User: How can an antibody cover a helical surface where greasy leucines sit among charged side chains? The target is UvrABC system protein B from a Lachnospiraceae bacterium, possibly just one domain.

Target: MRDLIAVSKKVAAEELRMEKDQESMSKKELEKLIQDLTKQMKKAAAELNFEAAAELRDKLVELKKMLNDL

Starting antibody Fv: VH: QVQLVQSGGEVKKPGASVKVSCKASGYGSIILGASWVRQAPGQGLEWMGWIHQILGLEKYAQKVQGRVSMTIDTHTSTANMELRSLRSDDTAVYYCAKLIAEFAGTYPYFAIDVWGQGTTVTVSS VL: DVVMTQSPLSLPVTLGQPASISCRSSQSLVDGDGDTWLSWFQQRPGQSPRRLIYKASNRASGVPDRFSGSGSGTDFTLKISRVEAEDVGVYYCMQSVTDTFTFGGGTKVEIK

The predicted pose of the binder on its target:
Amino acid sequence: MRDLIAVSKKVAAEELRMEKDQESMSKKELEKLIQDLTKQMKKAAAELNFEAAAELRDKLVELKKMLNDL
Amino acid sequence: QVQLVQSGGEVKKPGASVKVSCKASGYGSIILGASWVRQAPGQGLEWMGWIHQILGLEKYAQKVQGRVSMTIDTHTSTANMELRSLRSDDTAVYYCAKLIAEFAGTYPYFAIDVWGQGTTVTVSS
Amino acid sequence: DVVMTQSPLSLPVTLGQPASISCRSSQSLVDGDGDTWLSWFQQRPGQSPRRLIYKASNRASGVPDRFSGSGSGTDFTLKISRVEAEDVGVYYCMQSVTDTFTFGGGTKVEIK
Repeated sequence: MRDLIAVSKKVAAEELRMEKDQESMSKKELEKLIQDLTKQMKKAAAELNFEAAAELRDKLVELKKMLNDL
Repeated sequence: QVQLVQSGGEVKKPGASVKVSCKASGYGSIILGASWVRQAPGQGLEWMGWIHQILGLEKYAQKVQGRVSMTIDTHTSTANMELRSLRSDDTAVYYCAKLIAEFAGTYPYFAIDVWGQGTTVTVSS
Repeated sequence: DVVMTQSPLSLPVTLGQPASISCRSSQSLVDGDGDTWLSWFQQRPGQSPRRLIYKASNRASGVPDRFSGSGSGTDFTLKISRVEAEDVGVYYCMQSVTDTFTFGGGTKVEIK
């Protein structure tokens, strides 16, 4: 009983770390995908495949909005 | 705690359909892709398929091909799986899992990380 | 489909002792950039699976450092350096080098 407060504080601290870790992983997921698709969009445009470049640009707009909303 | 929260268990008759939903909960949790995996009672894990909404790609296991549909609403962070023409051997716990994409050049590779709590679907006469 | 073979099927272990689980694939799991698409999952009794290891050797967030993954190509190992009571459960490997993911058959870890 007298250690219940210390246990509760430890549990709360671990839950906060897990939430921060998961948010960080979501940001890393979006950033990685944005990086990869930006590279692909630039390659498609350099190869004069403007339809593919436009599709990638549209995906990037959606991803960047999601990243900004985090 | 960030997690995937699935819809409740269901009991169905053969020939019916079931729709299982899966929602990313908690601030900062997103779902761009999902994989669905099922586990029959006392059995191992069986992959059913995946969808990546942003890449516009999907793949289904041959055993369920033609009977399964998968969707993601990225605005609501909700994935849905529908399995039609149910049979008794579709009785299982159905899991959703977050699908992560990484590219090698222009080719996407995938992994799954966070899992939902599972949804029990029982198909019986 | 890529066949994933786990051994042993059942692994009784003594608390505090090491445990080792093998997973073998019917083809290489390495992509063109040298990354290996092999994951390990733990499923405790009555719970959903959780990811332990990704890309053969990387621990997922929140996974204790007593878990380690190794191997390359087609031969992979999950090790638990000192088994604890909470490690009871079924362990699965999974390949995602192809679009059609496949799991190993599972290894049930039990305390003697």

Expert: It has to bury hydrocarbon while leaving charges with water or a partner. The structures and binding effects here are computed, not measured. Numbering runs sequentially along each chain, without an antibody scheme.

User: Tell me whether binding changes with valine in place of heavy Ile54, methionine in place of heavy Phe103 and valine in place of light Ser61.

Expert: It seems to: predicted binding weakens sharply. Originally, heavy Ile54 meets target Lys59, Glu62 and Leu63, heavy Phe103 covers target Leu33, Asp36, Leu37 and Gln40, and light Ser61 hydrogen-bonds to target Asp21. The variant cannot be placed reliably, and no single mutation can be blamed.

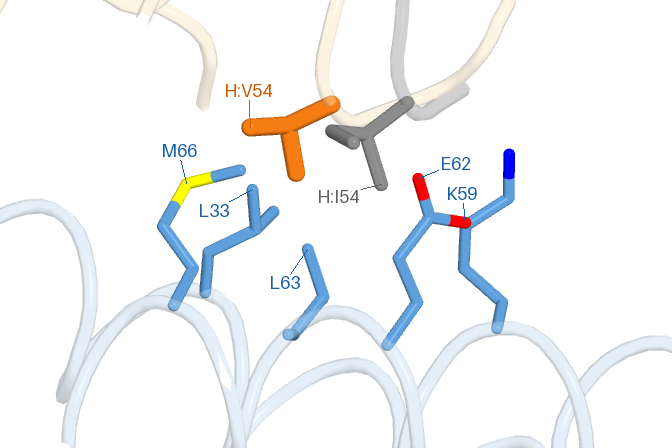
Valine (orange) in place of heavy Ile54 (gray), with target Lys59, Glu62 and Leu63 (blue). Throughout, dashed lines are the polar contacts of just the one model drawn; a bond that most other predictions lack is treated as absent in the text.

User: Does tryptophan in place of heavy Leu55 enhance affinity over the parent sequence?

Expert: No, predicted affinity is greatly diminished. The leucine only grazes target Leu33, Leu37 and Lys59. Tryptophan yields no dependable complex, perhaps for lack of room.

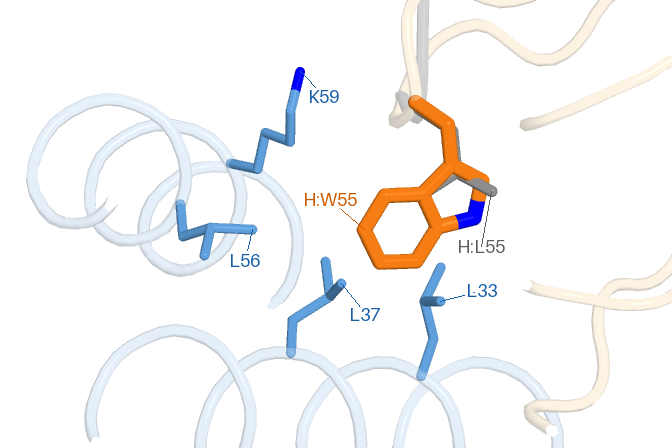
Tryptophan in place of heavy Leu55, overlaid on the parent pose near target Leu33, Leu37 and Lys59.

User: I'm thinking about methionines in place of heavy Leu32 and Leu99, plus threonine in place of light Ser61. Worth it?

Expert: Probably not; binding is predicted to fall steeply. Heavy Leu32 rests against target Leu63 and Met66, and heavy Leu99 brushes target Glu29. Flexible methionine may fit less snugly, but the new geometry, including the light chain's hydrogen bond, is uncertain.

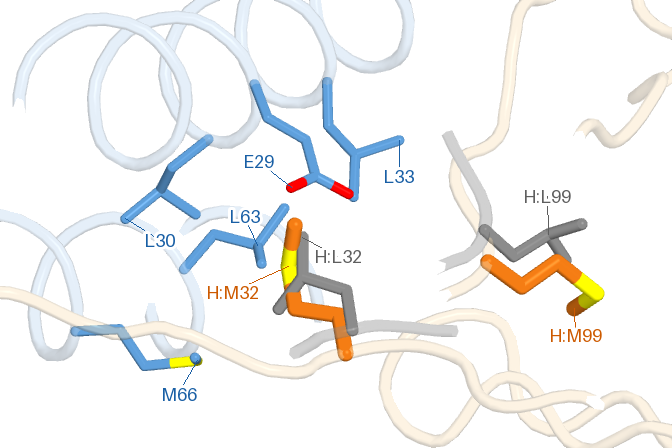
Methionines in place of heavy Leu32 and Leu99, with target Glu29, Leu63 and Met66.

User: Is binding affected by tyrosine in place of heavy Ile30, alanine in place of heavy Gly33 and aspartate in place of heavy Thr106?

Expert: Apparently: modelled binding is far weaker. In the parent, the isoleucine lies against target Ser26 and Leu30, the threonine meets target Gln40, and the glycine has no steady partner. This round gives no trustworthy structure to separate their effects.

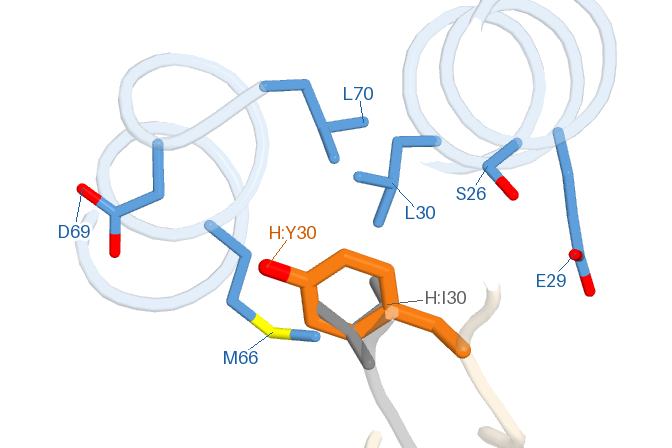
Tyrosine in place of heavy Ile30, with target Ser26, Leu30 and Met66.

User: Is affinity higher with tryptophan in place of heavy Phe103?

Expert: No, it is predicted to be much lower. The phenyl ring's fit over target Leu33 and Leu37 gives way to no convincing arrangement, suggesting that the larger indole does not suit this patch.

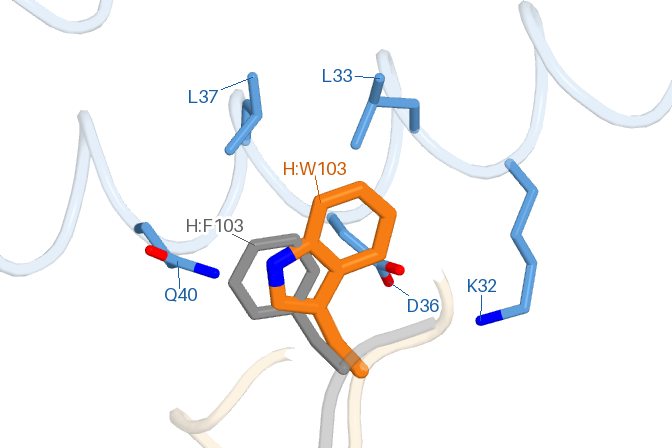
Tryptophan in place of heavy Phe103, overlaid on the parent pose near target Leu33, Asp36, Leu37 and Gln40.

User: Is it worth putting histidine in place of heavy Tyr27, leucine in place of heavy Ile54 and phenylalanine in place of heavy Leu55?

Expert: Probably not; a large loss is expected. The tyrosine hydrogen-bonds to the backbone of target Asp69, which shorter histidine might not reach. The other mutations reshape hydrophobic side chains near target Lys59, but their new contacts are unresolved.

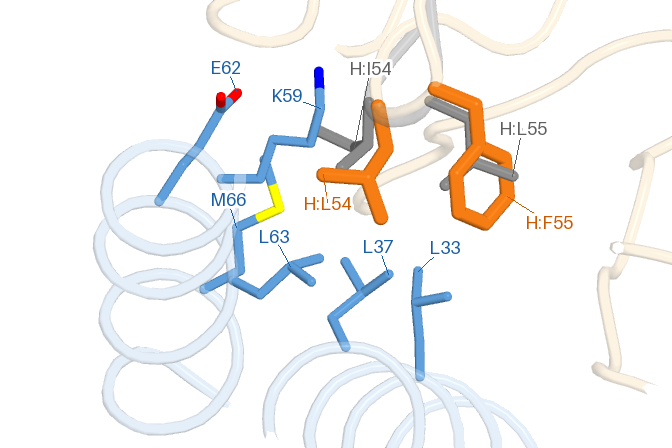
Leucine and phenylalanine in place of heavy Ile54 and Leu55, overlaid on the parent pose near target Leu37, Lys59 and Leu63.

User: Tell me whether threonine in place of heavy Leu57 and glutamate in place of heavy Tyr107 affect binding.

Expert: They seem to: predicted binding improves, and this becomes the parent sequence. Neither position steadily touches the target, before or after. Heavy Ile54 gains packing against target Leu33 while heavy Gln1 leaves target Met18, so the benefit may be indirect.

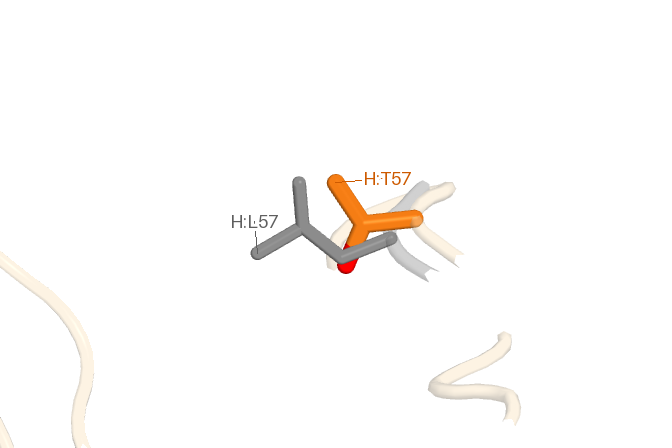
Threonine in place of heavy Leu57, with no target residue close enough to draw.

User: Is affinity enhanced by serine in place of heavy Gly28, arginine in place of heavy Gln53 and tyrosine in place of heavy Ala111?

Expert: Yes, in the predictions, and all three carry forward. Serine keeps glycine's backbone hydrogen bond to target Ser26 and adds packing against target Glu23. Arginine forms a salt bridge with target Glu62, where glutamine had no steady partner. Heavy position 111 still makes no lasting contact. The new interactions plausibly help, though neither is tested alone.

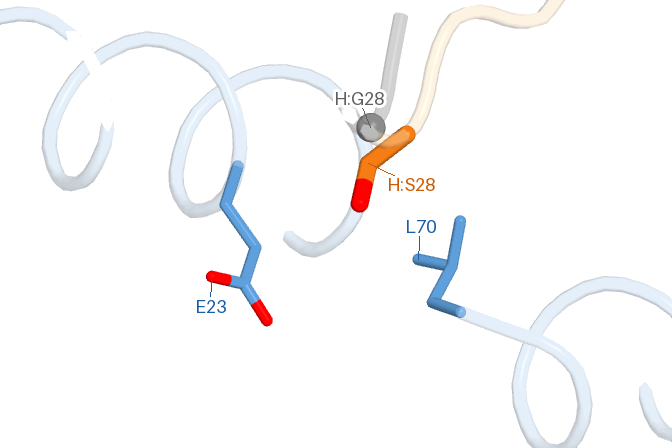
Serine in place of heavy Gly28, with target Glu23 and Leu70.

User: How about histidine in place of heavy Ile54, glutamine in place of heavy Leu55 and tyrosine in place of heavy Phe103? Worthwhile?

Expert: Probably not; computed binding drops sharply, with no reliable docking. All three mutations add polarity beside target Leu33, Leu37 or Leu63, and burying unpaired polar groups may be the cost.

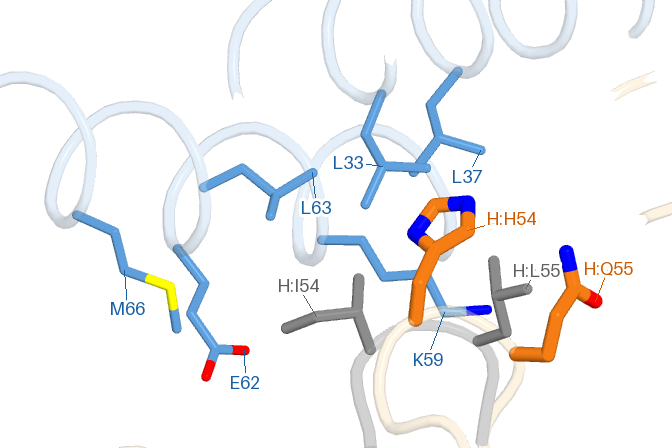
Histidine and glutamine in place of heavy Ile54 and Leu55, overlaid on the parent pose near target Leu33, Leu37 and Leu63.

User: Do tyrosine in place of heavy Phe103 and serine in place of light Thr98 alter binding?

Expert: They appear to: predicted binding weakens. Tyrosine keeps phenylalanine's packing partners and adds a backbone hydrogen bond with target Asp36, but heavy Ile54 loses target Glu62. Neither light-chain residue engages the target. An extra hydrogen bond does not guarantee a gain.

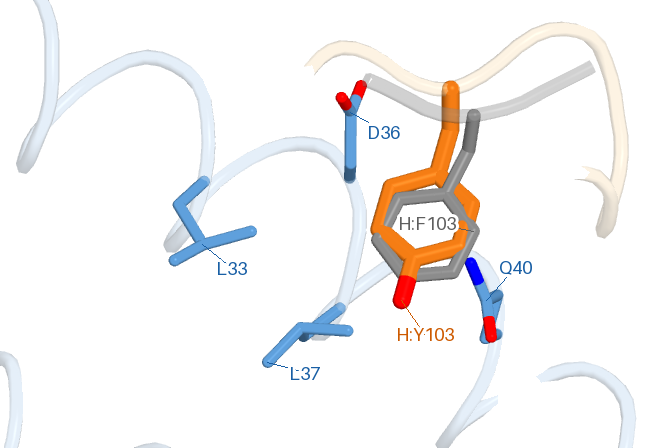
Tyrosine in place of heavy Phe103, with target Leu33, Asp36, Leu37 and Gln40.

User: Does alanine in place of heavy Gly33, alone, raise affinity over the parent sequence?

Expert: Yes, predicted affinity rises, and the mutation is kept. Neither residue makes steady target contact, but heavy Ile30 now packs against target Glu29, and heavy Leu55 against target Leu37. Alanine may steady the loop by restricting its backbone. Its earlier appearance in a losing trio shows how grouped mutations can hide a useful one.

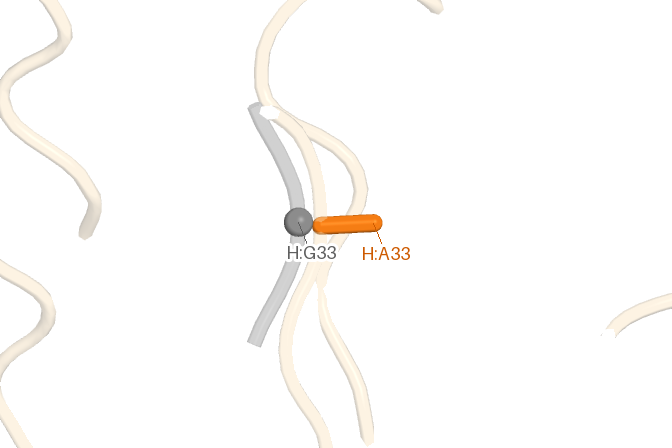
Alanine in place of heavy Gly33, with no target residue near enough to show.

User: I'm considering tyrosine in place of heavy Ile30, glycine in place of heavy Asp113 and serine in place of light Gly32. Worth it?

Expert: Probably not; binding is predicted to fall a long way. Tyrosine keeps target Leu30 but trades Ser26 and Glu29 for Met66 and Leu70, hydrogen-bonding to the Met66 backbone. Heavy Ile54 also loses target Leu33. The other two positions have no steady target contacts, making tyrosine the likeliest, though unproven, cause.

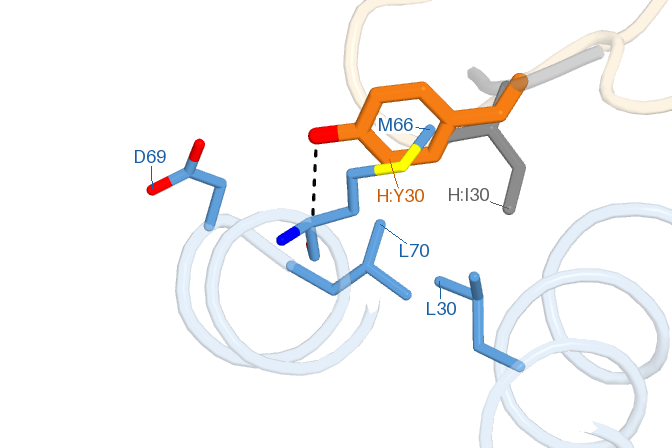
Tyrosine in place of heavy Ile30, with the parent overlaid on the new pose near target Leu30, Met66 and Leu70.

User: Tell me whether binding shifts with asparagine in place of heavy Gly26, proline in place of heavy Arg53 and valine in place of heavy Ile54.

Expert: It seems to: modelled binding weakens greatly. Proline removes the salt bridge to target Glu62, and the smaller valine retains only target Leu63. Asparagine, like glycine, just skims target Gln22. New backbone hydrogen bonds elsewhere apparently cannot compensate.

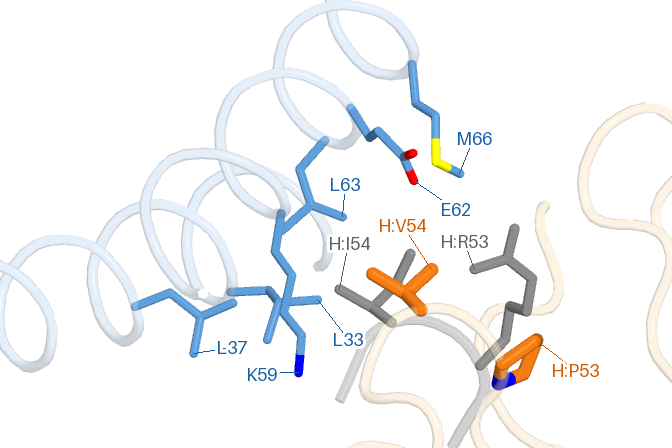
Proline and valine in place of heavy Arg53 and Ile54, with target Leu33, Glu62 and Leu63.

User: Does affinity increase with leucine in place of heavy His52, tryptophan in place of heavy Ile54 and asparagine in place of heavy Lys98?

Expert: No, it is computed to be far lower, without a credible complex. The histidine only grazes target Leu33. Tryptophan may crowd isoleucine's site, and neutral asparagine cannot reproduce lysine's salt bridge with target Glu29.

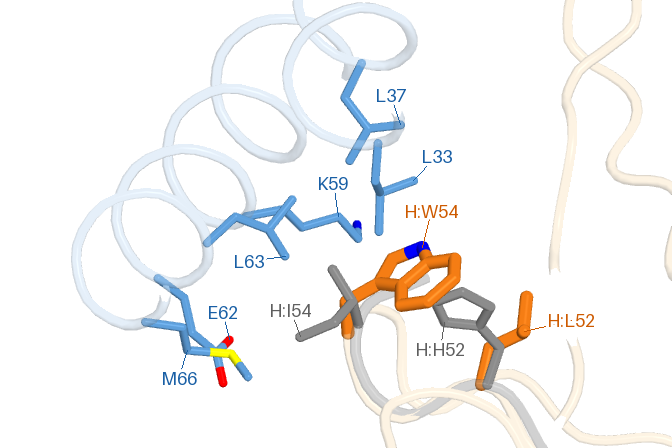
Leucine and tryptophan in place of heavy His52 and Ile54, overlaid on the parent pose near target Leu33, Lys59 and Leu63.

User: Would arginine in place of heavy Leu32 and isoleucine in place of heavy Leu55 be worthwhile?

Expert: Probably not; a steep decline in binding is expected. Heavy Leu32 sits against target Leu30 and Met66, and heavy Leu55 against target Leu37. The variant's placement is uncertain, but burying a charge or moving a side-chain branch could spoil that packing.

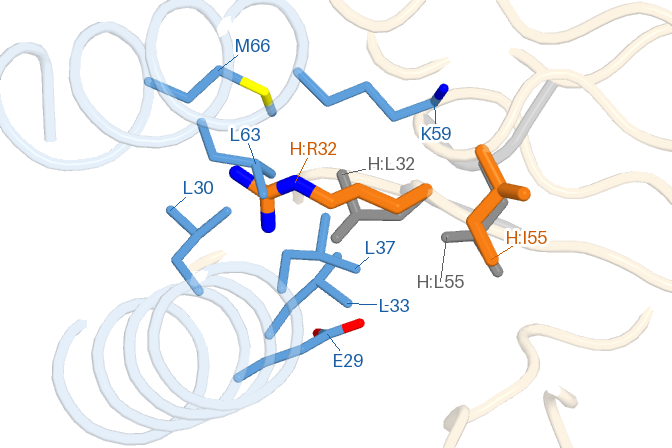
Arginine and isoleucine in place of heavy Leu32 and Leu55, overlaid on the parent pose near target Leu30, Leu37 and Met66.

User: Which design fares best overall, and what does this target want?

Expert: The best carries heavy Ser28, Ala33, Arg53, Thr57, Glu107 and Tyr111, and is predicted to bind far better than the start.

Its sequence: VH: QVQLVQSGGEVKKPGASVKVSCKASGYSSIILAASWVRQAPGQGLEWMGWIHRILGTEKYAQKVQGRVSMTIDTHTSTANMELRSLRSDDTAVYYCAKLIAEFAGTEPYFYIDVWGQGTTVTVSS VL: DVVMTQSPLSLPVTLGQPASISCRSSQSLVDGDGDTWLSWFQQRPGQSPRRLIYKASNRASGVPDRFSGSGSGTDFTLKISRVEAEDVGVYYCMQSVTDTFTFGGGTKVEIK

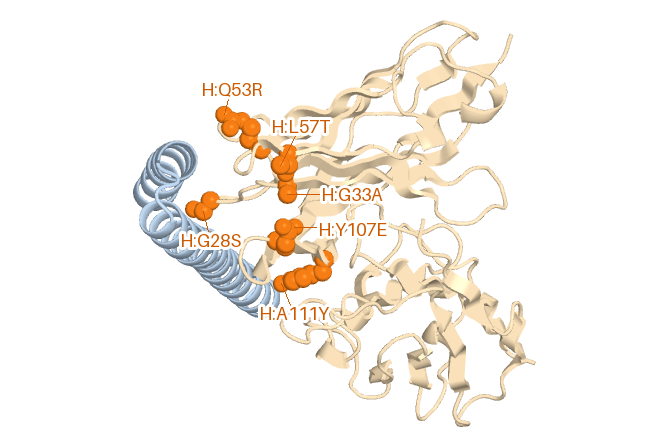
The final complex, with the target pale blue, the binder pale orange and the mutated side chains as orange spheres.

The predictions favor a closely fitted hydrophobic center: aliphatic heavy Ile30, Leu32, Ile54 and Leu55 against the target's leucines and Met66, with heavy Phe103's plain phenyl ring over target Leu33 and Leu37. Around it, they favor positive heavy Arg53 and Lys98 opposite target Glu62 and Glu29, small heavy Ser28 beside target Glu23 and Ser26, and alanine at heavy position 33.

They disfavor tryptophan at heavy position 55 or 103. Grouped mutations also suggest avoiding extra bulk, polarity or charge in the center, trimming heavy Ile54, or removing either salt bridge. The predicted gains come from keeping the central side chains and adjusting their surroundings.